Biochemist: The target is a Mor transcription activator family protein from Thermodesulfobacteriota: MTKWHEYIKIEDLPEDYQLMAGSIGLENVIKLTNDLPKVYIYLKGADKLFLPAKRQYILDAFAQAGPDNKFRPRKVALETGLSVDYVYKLLNESSGPKPKQDEFNFD

The starting design is a 92-residue minibinder: SKKRKKVKVEIVNKELFEKDEEKQKLIEKIKELLEKGEFKKAKEELKKSKLGKYSPFVFYKIGDKIVLNILFVLDPEDDDKNIFIRMERDLN

This is the structural model for those sequences.
Amino acid sequence: MTKWHEYIKIEDLPEDYQLMAGSIGLENVIKLTNDLPKVYIYLKGADKLFLPAKRQYILDAFAQAGPDNKFRPRKVALETGLSVDYVYKLLNESSGPKPKQDEFNFD
Amino acid sequence: SKKRKKVKVEIVNKELFEKDEEKQKLIEKIKELLEKGEFKKAKEELKKSKLGKYSPFVFYKIGDKIVLNILFVLDPEDDDKNIFIRMERDLN
Repeated sequence: MTKWHEYIKIEDLPEDYQLMAGSIGLENVIKLTNDLPKVYIYLKGADKLFLPAKRQYILDAFAQAGPDNKFRPRKVALETGLSVDYVYKLLNESSGPKPKQDEFNFD
Repeated sequence: SKKRKKVKVEIVNKELFEKDEEKQKLIEKIKELLEKGEFKKAKEELKKSKLGKYSPFVFYKIGDKIVLNILFVLDPEDDDKNIFIRMERDLN
């Protein structure tokens, strides 16, 4: 931190910078202004932004489930902020190719 | 007598049904259907049950194996009341 940073008063910043300082701390706000000056960034809601990662987490958890690592639908719903109904629908929609019946009959 | 390709079916938390004859018969019927490769019939039996409305029925292809995972949900409000059925079958 440079010596002049000690004179920064958060209440003197524009309102949106005050909000950022409250969320991530003043030091990180200063870092953003140095790293991304004059850049317009629209912050999407976290639900939309990270949904692919949340989906893959759930899919992998279910694929790896077994006696020693039980799948817990309510737990993963809570961890991801998704509904339990969405978890069930995701799993059913993500099924791989169904085997043809003749692949199992050896008459 | 069984088909020549190996089928392995594993059931987790089977003890949850120890005193429920109707539900045990359902799980045994589903297991039998899976061993015969009657996946459509197995899924329909699961759907007919009160327990199967939300139960995932998910296929995977992993190398030379077809894998089917079924989460049989007894109580959607309690993660500890699920029966997990995993079937593996060789393609070769």

How does it sit on the target?

Structural biologist: It has no reliably predicted position. Every structure and effect on binding here is computed rather than measured.

Biochemist: With that design as the baseline, assume the binder gets Lys3→Trp. Is binding predicted to drop?

Structural biologist: No, it's predicted to stay about level. With either side chain in this loop the binder's placement is uncertain, so the baseline stays.

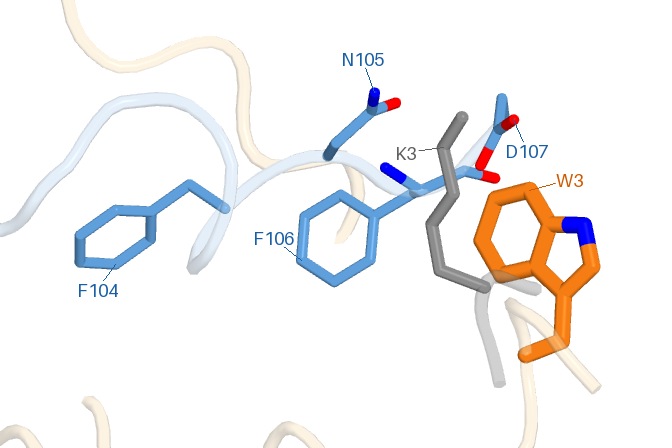
Lys3→Trp near target Phe104 to Asp107, with the old side chain gray, the new one orange and target residues blue. In every panel, a dashed line is a polar contact in that particular model; the description keeps to bonds found in a majority of the models.

Biochemist: Is it fair to say that Tyr54→Asn with Tyr60→Glu outperforms the baseline?

Structural biologist: No, predicted performance is on par. The binder gives up aromatic rings in a loop and in strand 2, and still finds no definite position.

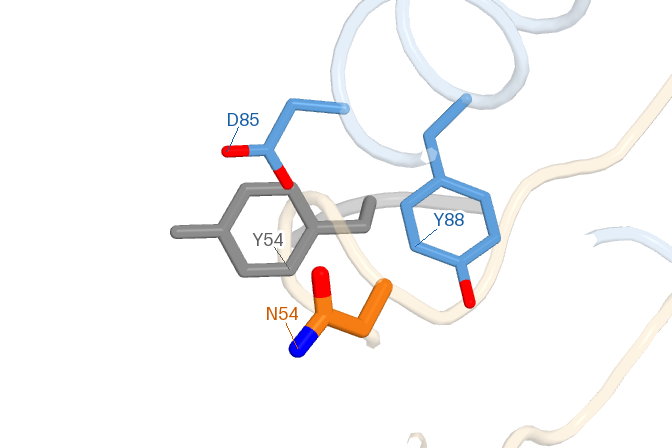
Tyr54→Asn near target Asp85 and Tyr88.

Biochemist: Were the binder to carry Val58→Glu and Asn69→Ile, how would it fare?

Structural biologist: Worse than the baseline, by prediction. Strand 2 gains a charge and strand 3 loses a polar amide, but there are no dependable contacts to explain the decline.

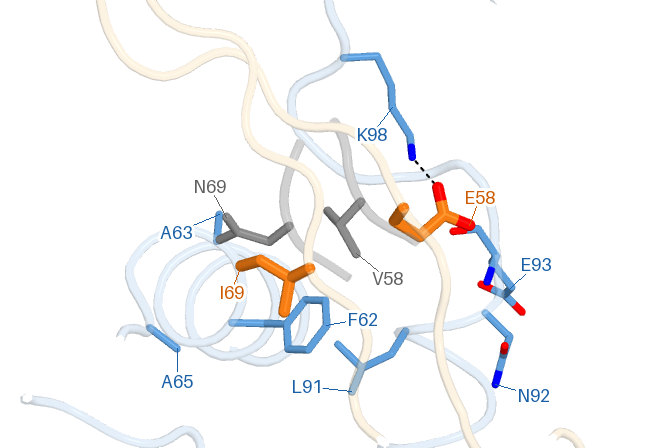
Val58→Glu and Asn69→Ile amid target residues including Phe62, Ala63 and Leu91.

Biochemist: How do Val73→Tyr and Phe84→Trp change affinity?

Structural biologist: They're expected to lower it. Both add bulk, in a loop and in strand 4 respectively. The binder's position remains unresolved, so I can't say whether either crowds the target.

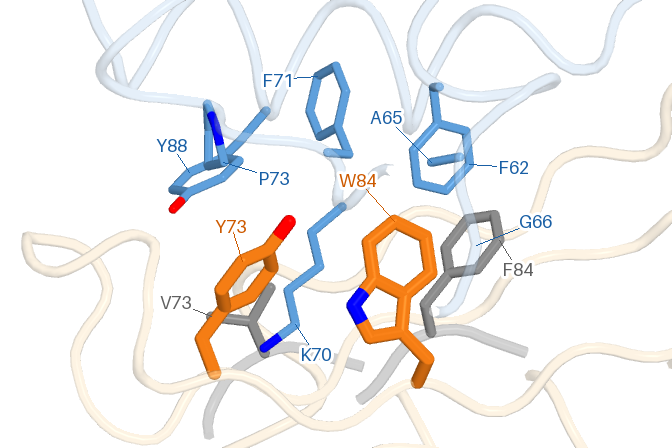
Val73→Tyr and Phe84→Trp amid target residues including Phe62, Phe71 and Tyr88.

Biochemist: Is the mutant with Lys3→Ala and Ile70→Lys going to bind worse?

Structural biologist: Yes, it's predicted to. A loop side chain shrinks and a hydrophobic one in strand 3 becomes charged. That charge might unsettle the fold, but no reliable interface shows a cause.

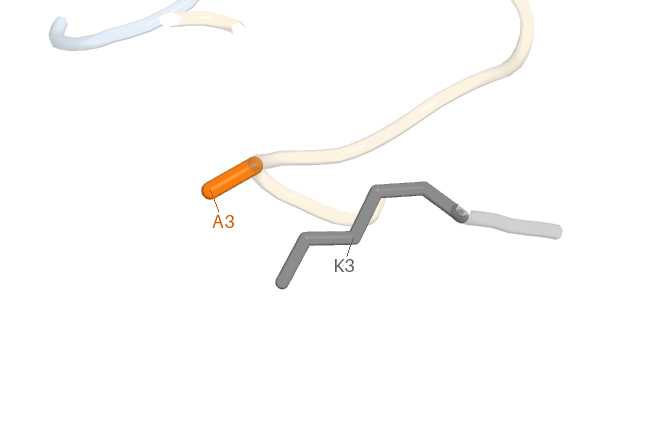
Lys3→Ala, with the old binder laid onto the new pose and no target residue close enough to draw.

Biochemist: Suppose Arg4→Lys and Phe84→Tyr go in. Does predicted binding drop?

Structural biologist: Yes, it's predicted to drop. The loop keeps its positive charge and strand 4 keeps a ring, adding only a hydroxyl. With placement still uncertain, the loss is unexplained.

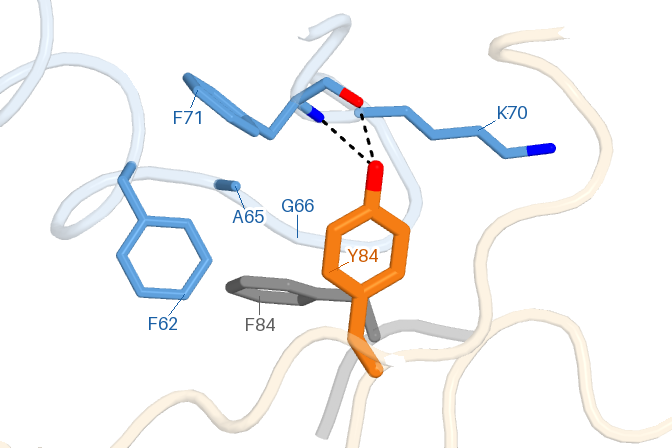
Phe84→Tyr near target Phe62, Ala65, Gly66, Lys70 and Phe71.

Biochemist: Does Lys5→Phe with Asp79→Lys outperform the baseline?

Structural biologist: No, it's modelled as about equal. Neither new loop residue holds a consistent contact with the target, and the starting design remains the baseline.

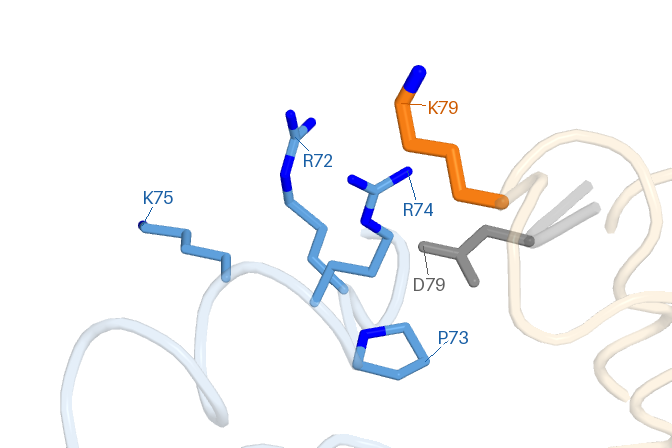
Asp79→Lys near target Arg72 to Lys75.

Biochemist: Were the binder to carry Val58→Pro and Val73→Ile, how would it compare?

Structural biologist: It's predicted to do worse. Proline removes a backbone hydrogen-bond donor and could distort strand 2, while isoleucine enlarges a loop side chain. Without a settled interface, I can't pin the loss on either.

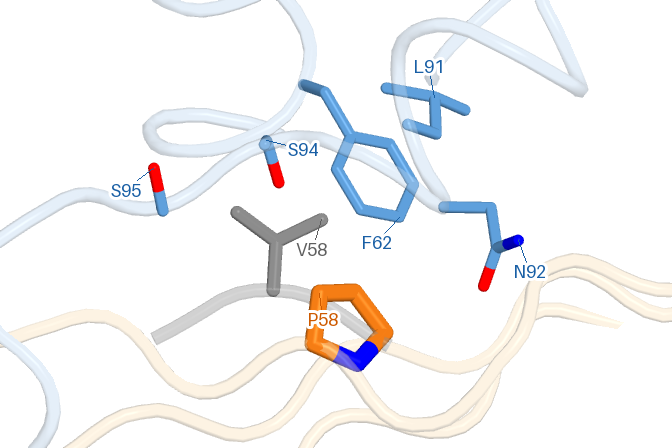
Val58→Pro near target Phe62, Leu91, Asn92, Ser94 and Ser95.

Biochemist: How does Phe57→Tyr change affinity?

Structural biologist: It's predicted to raise it, and this mutant becomes the baseline. The binder now has a defined position, with its Tyr57 in strand 2 resting against target Ser95 and making a backbone hydrogen bond to it. The added hydroxyl may suit this polar spot, though a backbone bond doesn't itself explain the preference for tyrosine.

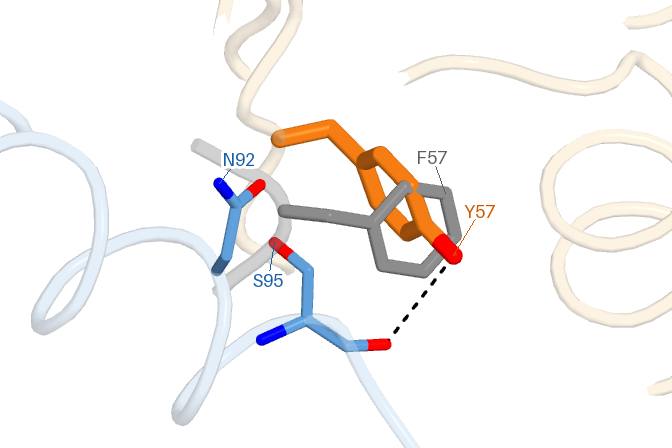
Phe57→Tyr near target Asn92 and Ser95.

Biochemist: Is the mutant with Lys61→Gly and Asn69→Glu going to bind worse?

Structural biologist: Yes, far worse in the prediction. In the baseline, binder Lys61 in strand 2 lies against target Phe104. Binder Asn69 in strand 3 touches target Phe62 and hydrogen-bonds to the backbone there and at Ala63. The mutant loses its defined position altogether. Glycine has no side chain to pack, and glutamate can't donate hydrogen bonds as an amide does, so either could be responsible.

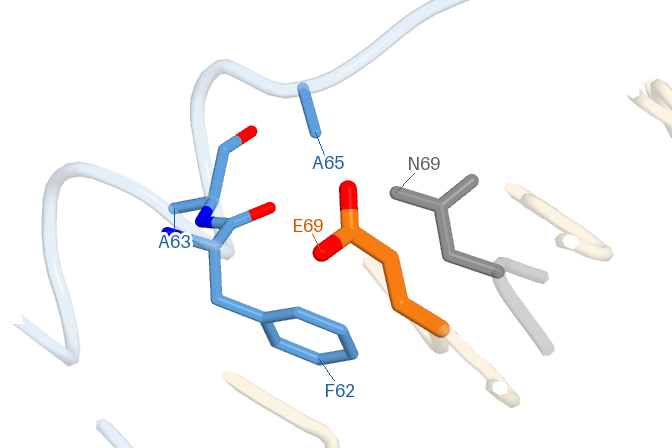
Asn69→Glu near target Phe62, Ala63 and Ala65.

Biochemist: Assume Lys40→Tyr and Asp78→Gly are introduced. Is binding predicted to drop?

Structural biologist: Yes, it's predicted to fall sharply, and placement again becomes uncertain. Binder Lys40 in helix 3 forms a salt bridge with target Asp107, which tyrosine can't reproduce. Binder Asp78 only grazes target Arg74, but glycine might loosen its loop, so the bridge may not be the whole explanation.

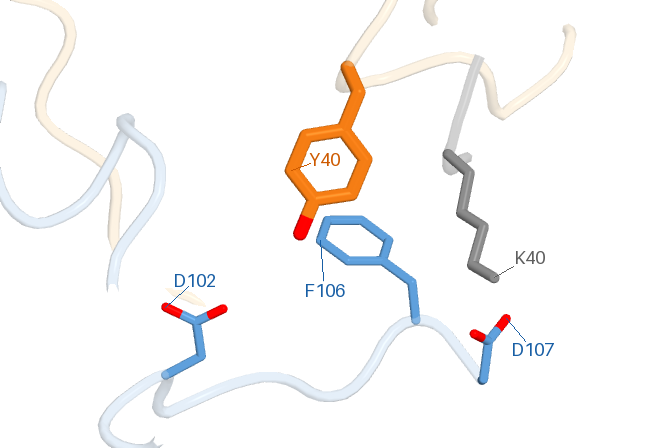
Lys40→Tyr near target Asp102, Phe106 and Asp107, with the mutant laid onto the earlier design's pose.

Biochemist: Would you say Val12→Lys with Lys53→Tyr outperforms the baseline?

Structural biologist: No, it's predicted to underperform. Binder Val12 in strand 1 meets target Gly66, Pro67 and Lys70, whereas lysine keeps only Pro67, perhaps repelled by Lys70. At binder loop position 53, tyrosine loses a salt bridge to target Asp85 and a backbone hydrogen bond to Asn92. The whole binder also shifts, trading contacts elsewhere, so the cause may not be local.

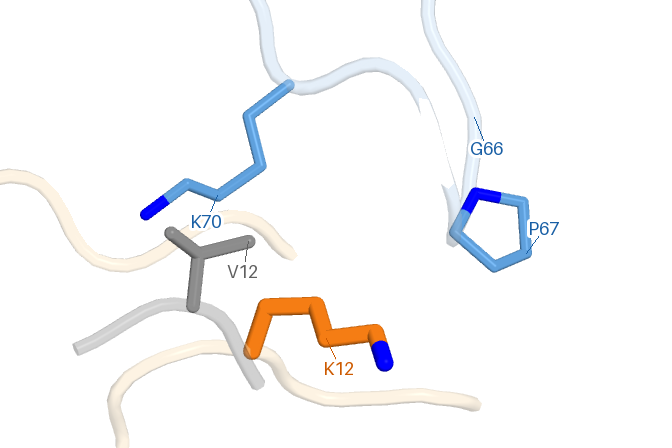
Val12→Lys near target Gly66, Pro67 and Lys70.

Biochemist: Were it to carry Phe39→Thr and Arg86→Lys, how would it fare?

Structural biologist: Better, by prediction, so both join the baseline. In strand 4, binder Lys86 hydrogen-bonds to the backbone of target Ala63 and Ala65, where arginine reaches only Ala63. Binder Leu71 also picks up target Pro73. In helix 3, threonine gives up the phenylalanine's packing against target Phe106. The new contacts may outweigh that loss, but neither mutation is tested alone.

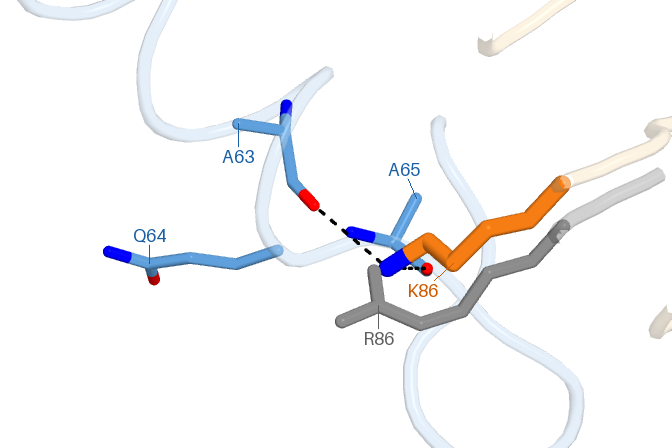
Arg86→Lys near target Ala63, Gln64 and Ala65.

Biochemist: What do Glu10→Gln, Lys43→His, Phe59→Leu and Glu77→Lys do to affinity?

Structural biologist: They're expected to raise it, and all four carry forward. Binder Leu59 in strand 2 pairs backbone to backbone with target Gly96 and Lys98 and touches Phe104, while binder His43 in helix 3 meets target Pro97. Neither predecessor holds a consistent contact. The smaller leucine may let the chains draw together, though the credit can't be separated. Binder position 10 still rests on target Pro67, and position 77 still just brushes target Arg74. Elsewhere, binder Tyr54 gains a hydrogen bond to target Asp85 as binder Lys53 loses its salt bridge there.

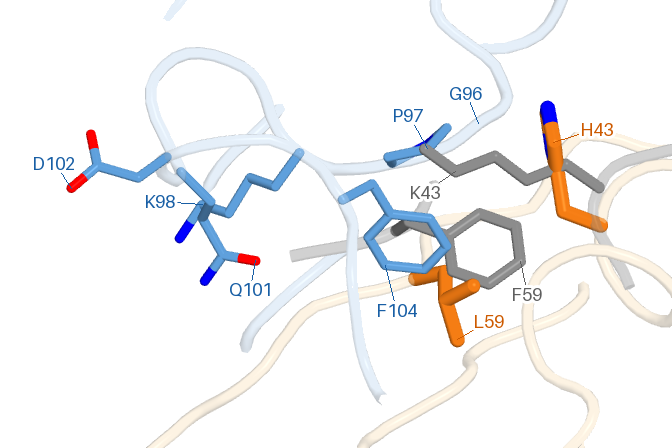
Phe59→Leu and Lys43→His near target residues including Gly96, Pro97, Lys98 and Phe104.

Biochemist: Is the mutant with Val12→Phe, Tyr54→Glu, Leu71→Val and Val73→Ala going to bind worse?

Structural biologist: Yes, it's modelled as much worse. The binder's loop residue Tyr54 bonds to target Asp85 and lies along Tyr88, Lys89 and Asn92. Glutamate scarcely reaches Asn92 and may be repelled by Asp85. Shortening binder Leu71 keeps target Phe62 but loses Phe71. Binder Ala73 still touches target Tyr88, and binder Phe12 exchanges target Lys70 for Gly66. Lost packing plausibly contributes, despite some new contacts elsewhere.

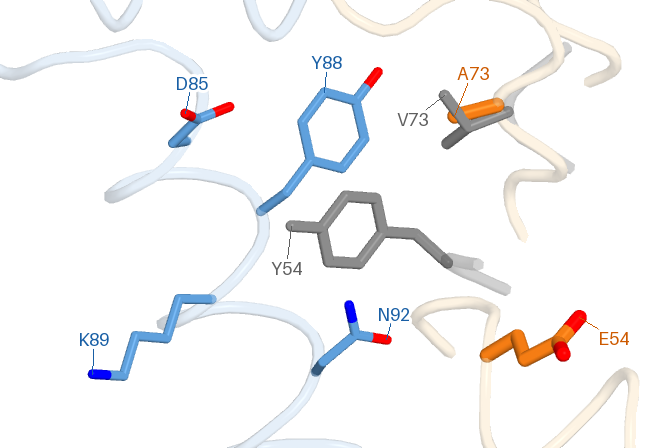
Tyr54→Glu and Val73→Ala near target Asp85, Tyr88, Lys89 and Asn92.

Biochemist: Suppose His43→Val and Asp79→Glu go in. Is binding predicted to drop?

Structural biologist: No, it's predicted to rise, and both are kept. The binder's loop residue Glu79 retains aspartate's hydrogen bond to the backbone of target Arg74 and adds a salt bridge to that arginine, probably through its longer reach. It lets go of target Arg72, and binder Val43 loses target Pro97. Meanwhile binder Lys40 gains contacts with target Asp107, and binder Leu71 with target Tyr88. The improvement belongs to the pair.

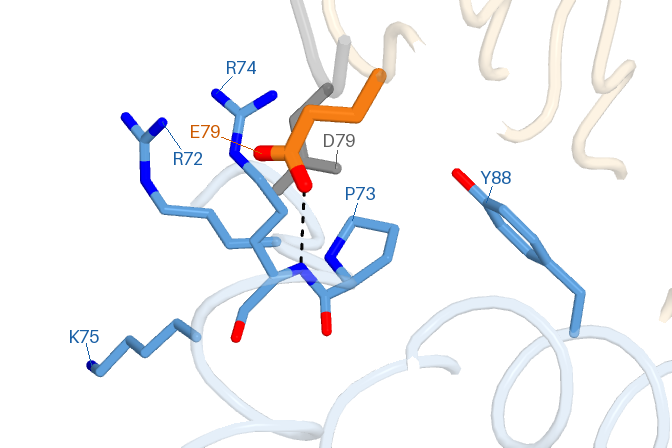
Asp79→Glu near target Arg72 to Lys75 and Tyr88.

Biochemist: Which design is best overall?

Structural biologist: That one, predicted to bind far better than the start, with a well-defined interface. It carries Glu10→Gln, Phe39→Thr, Lys43→Val, Phe57→Tyr, Phe59→Leu, Glu77→Lys, Asp79→Glu and Arg86→Lys: SKKRKKVKVQIVNKELFEKDEEKQKLIEKIKELLEKGETKKAVEELKKSKLGKYSPYVLYKIGDKIVLNILFVLDPKDEDKNIFIKMERDLN

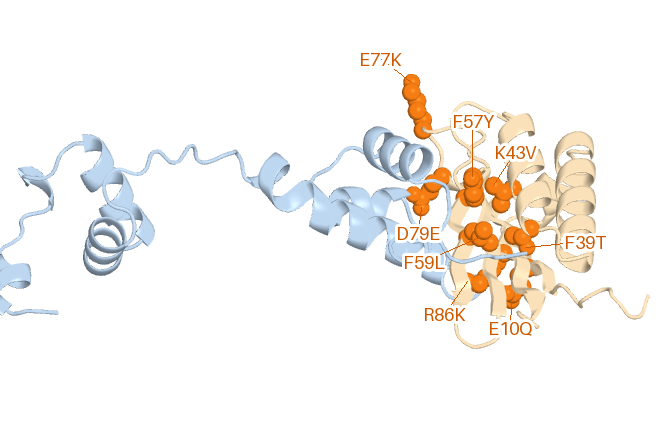
The final complex, with the target pale blue, the binder pale orange and side chains that differ from the start as orange spheres.

Biochemist: So what does this target want from a binder?

Structural biologist: The predictions favor a strand carrying Tyr57 and Leu59 that pairs with the target's backbone at Gly96 and Lys98. They favor hydrophobic binder residues at 58, 71 and 84 around target Phe62, with hydrogen-bond donors at 69 and 86 for the nearby backbone. Binder Tyr54 covers the target helix from Asp85 to Asn92, binder Glu79 complements target Arg74, and binder Thr39, Lys40 and Lys61 hold the target's tail from Phe104 to Asp107.

They disfavor acids at binder positions 54 and 69, glutamate or proline at 58, larger rings at 84, and losing the lysines at 40 and 61. Each of those comes alongside other mutations, so treat them as cautions.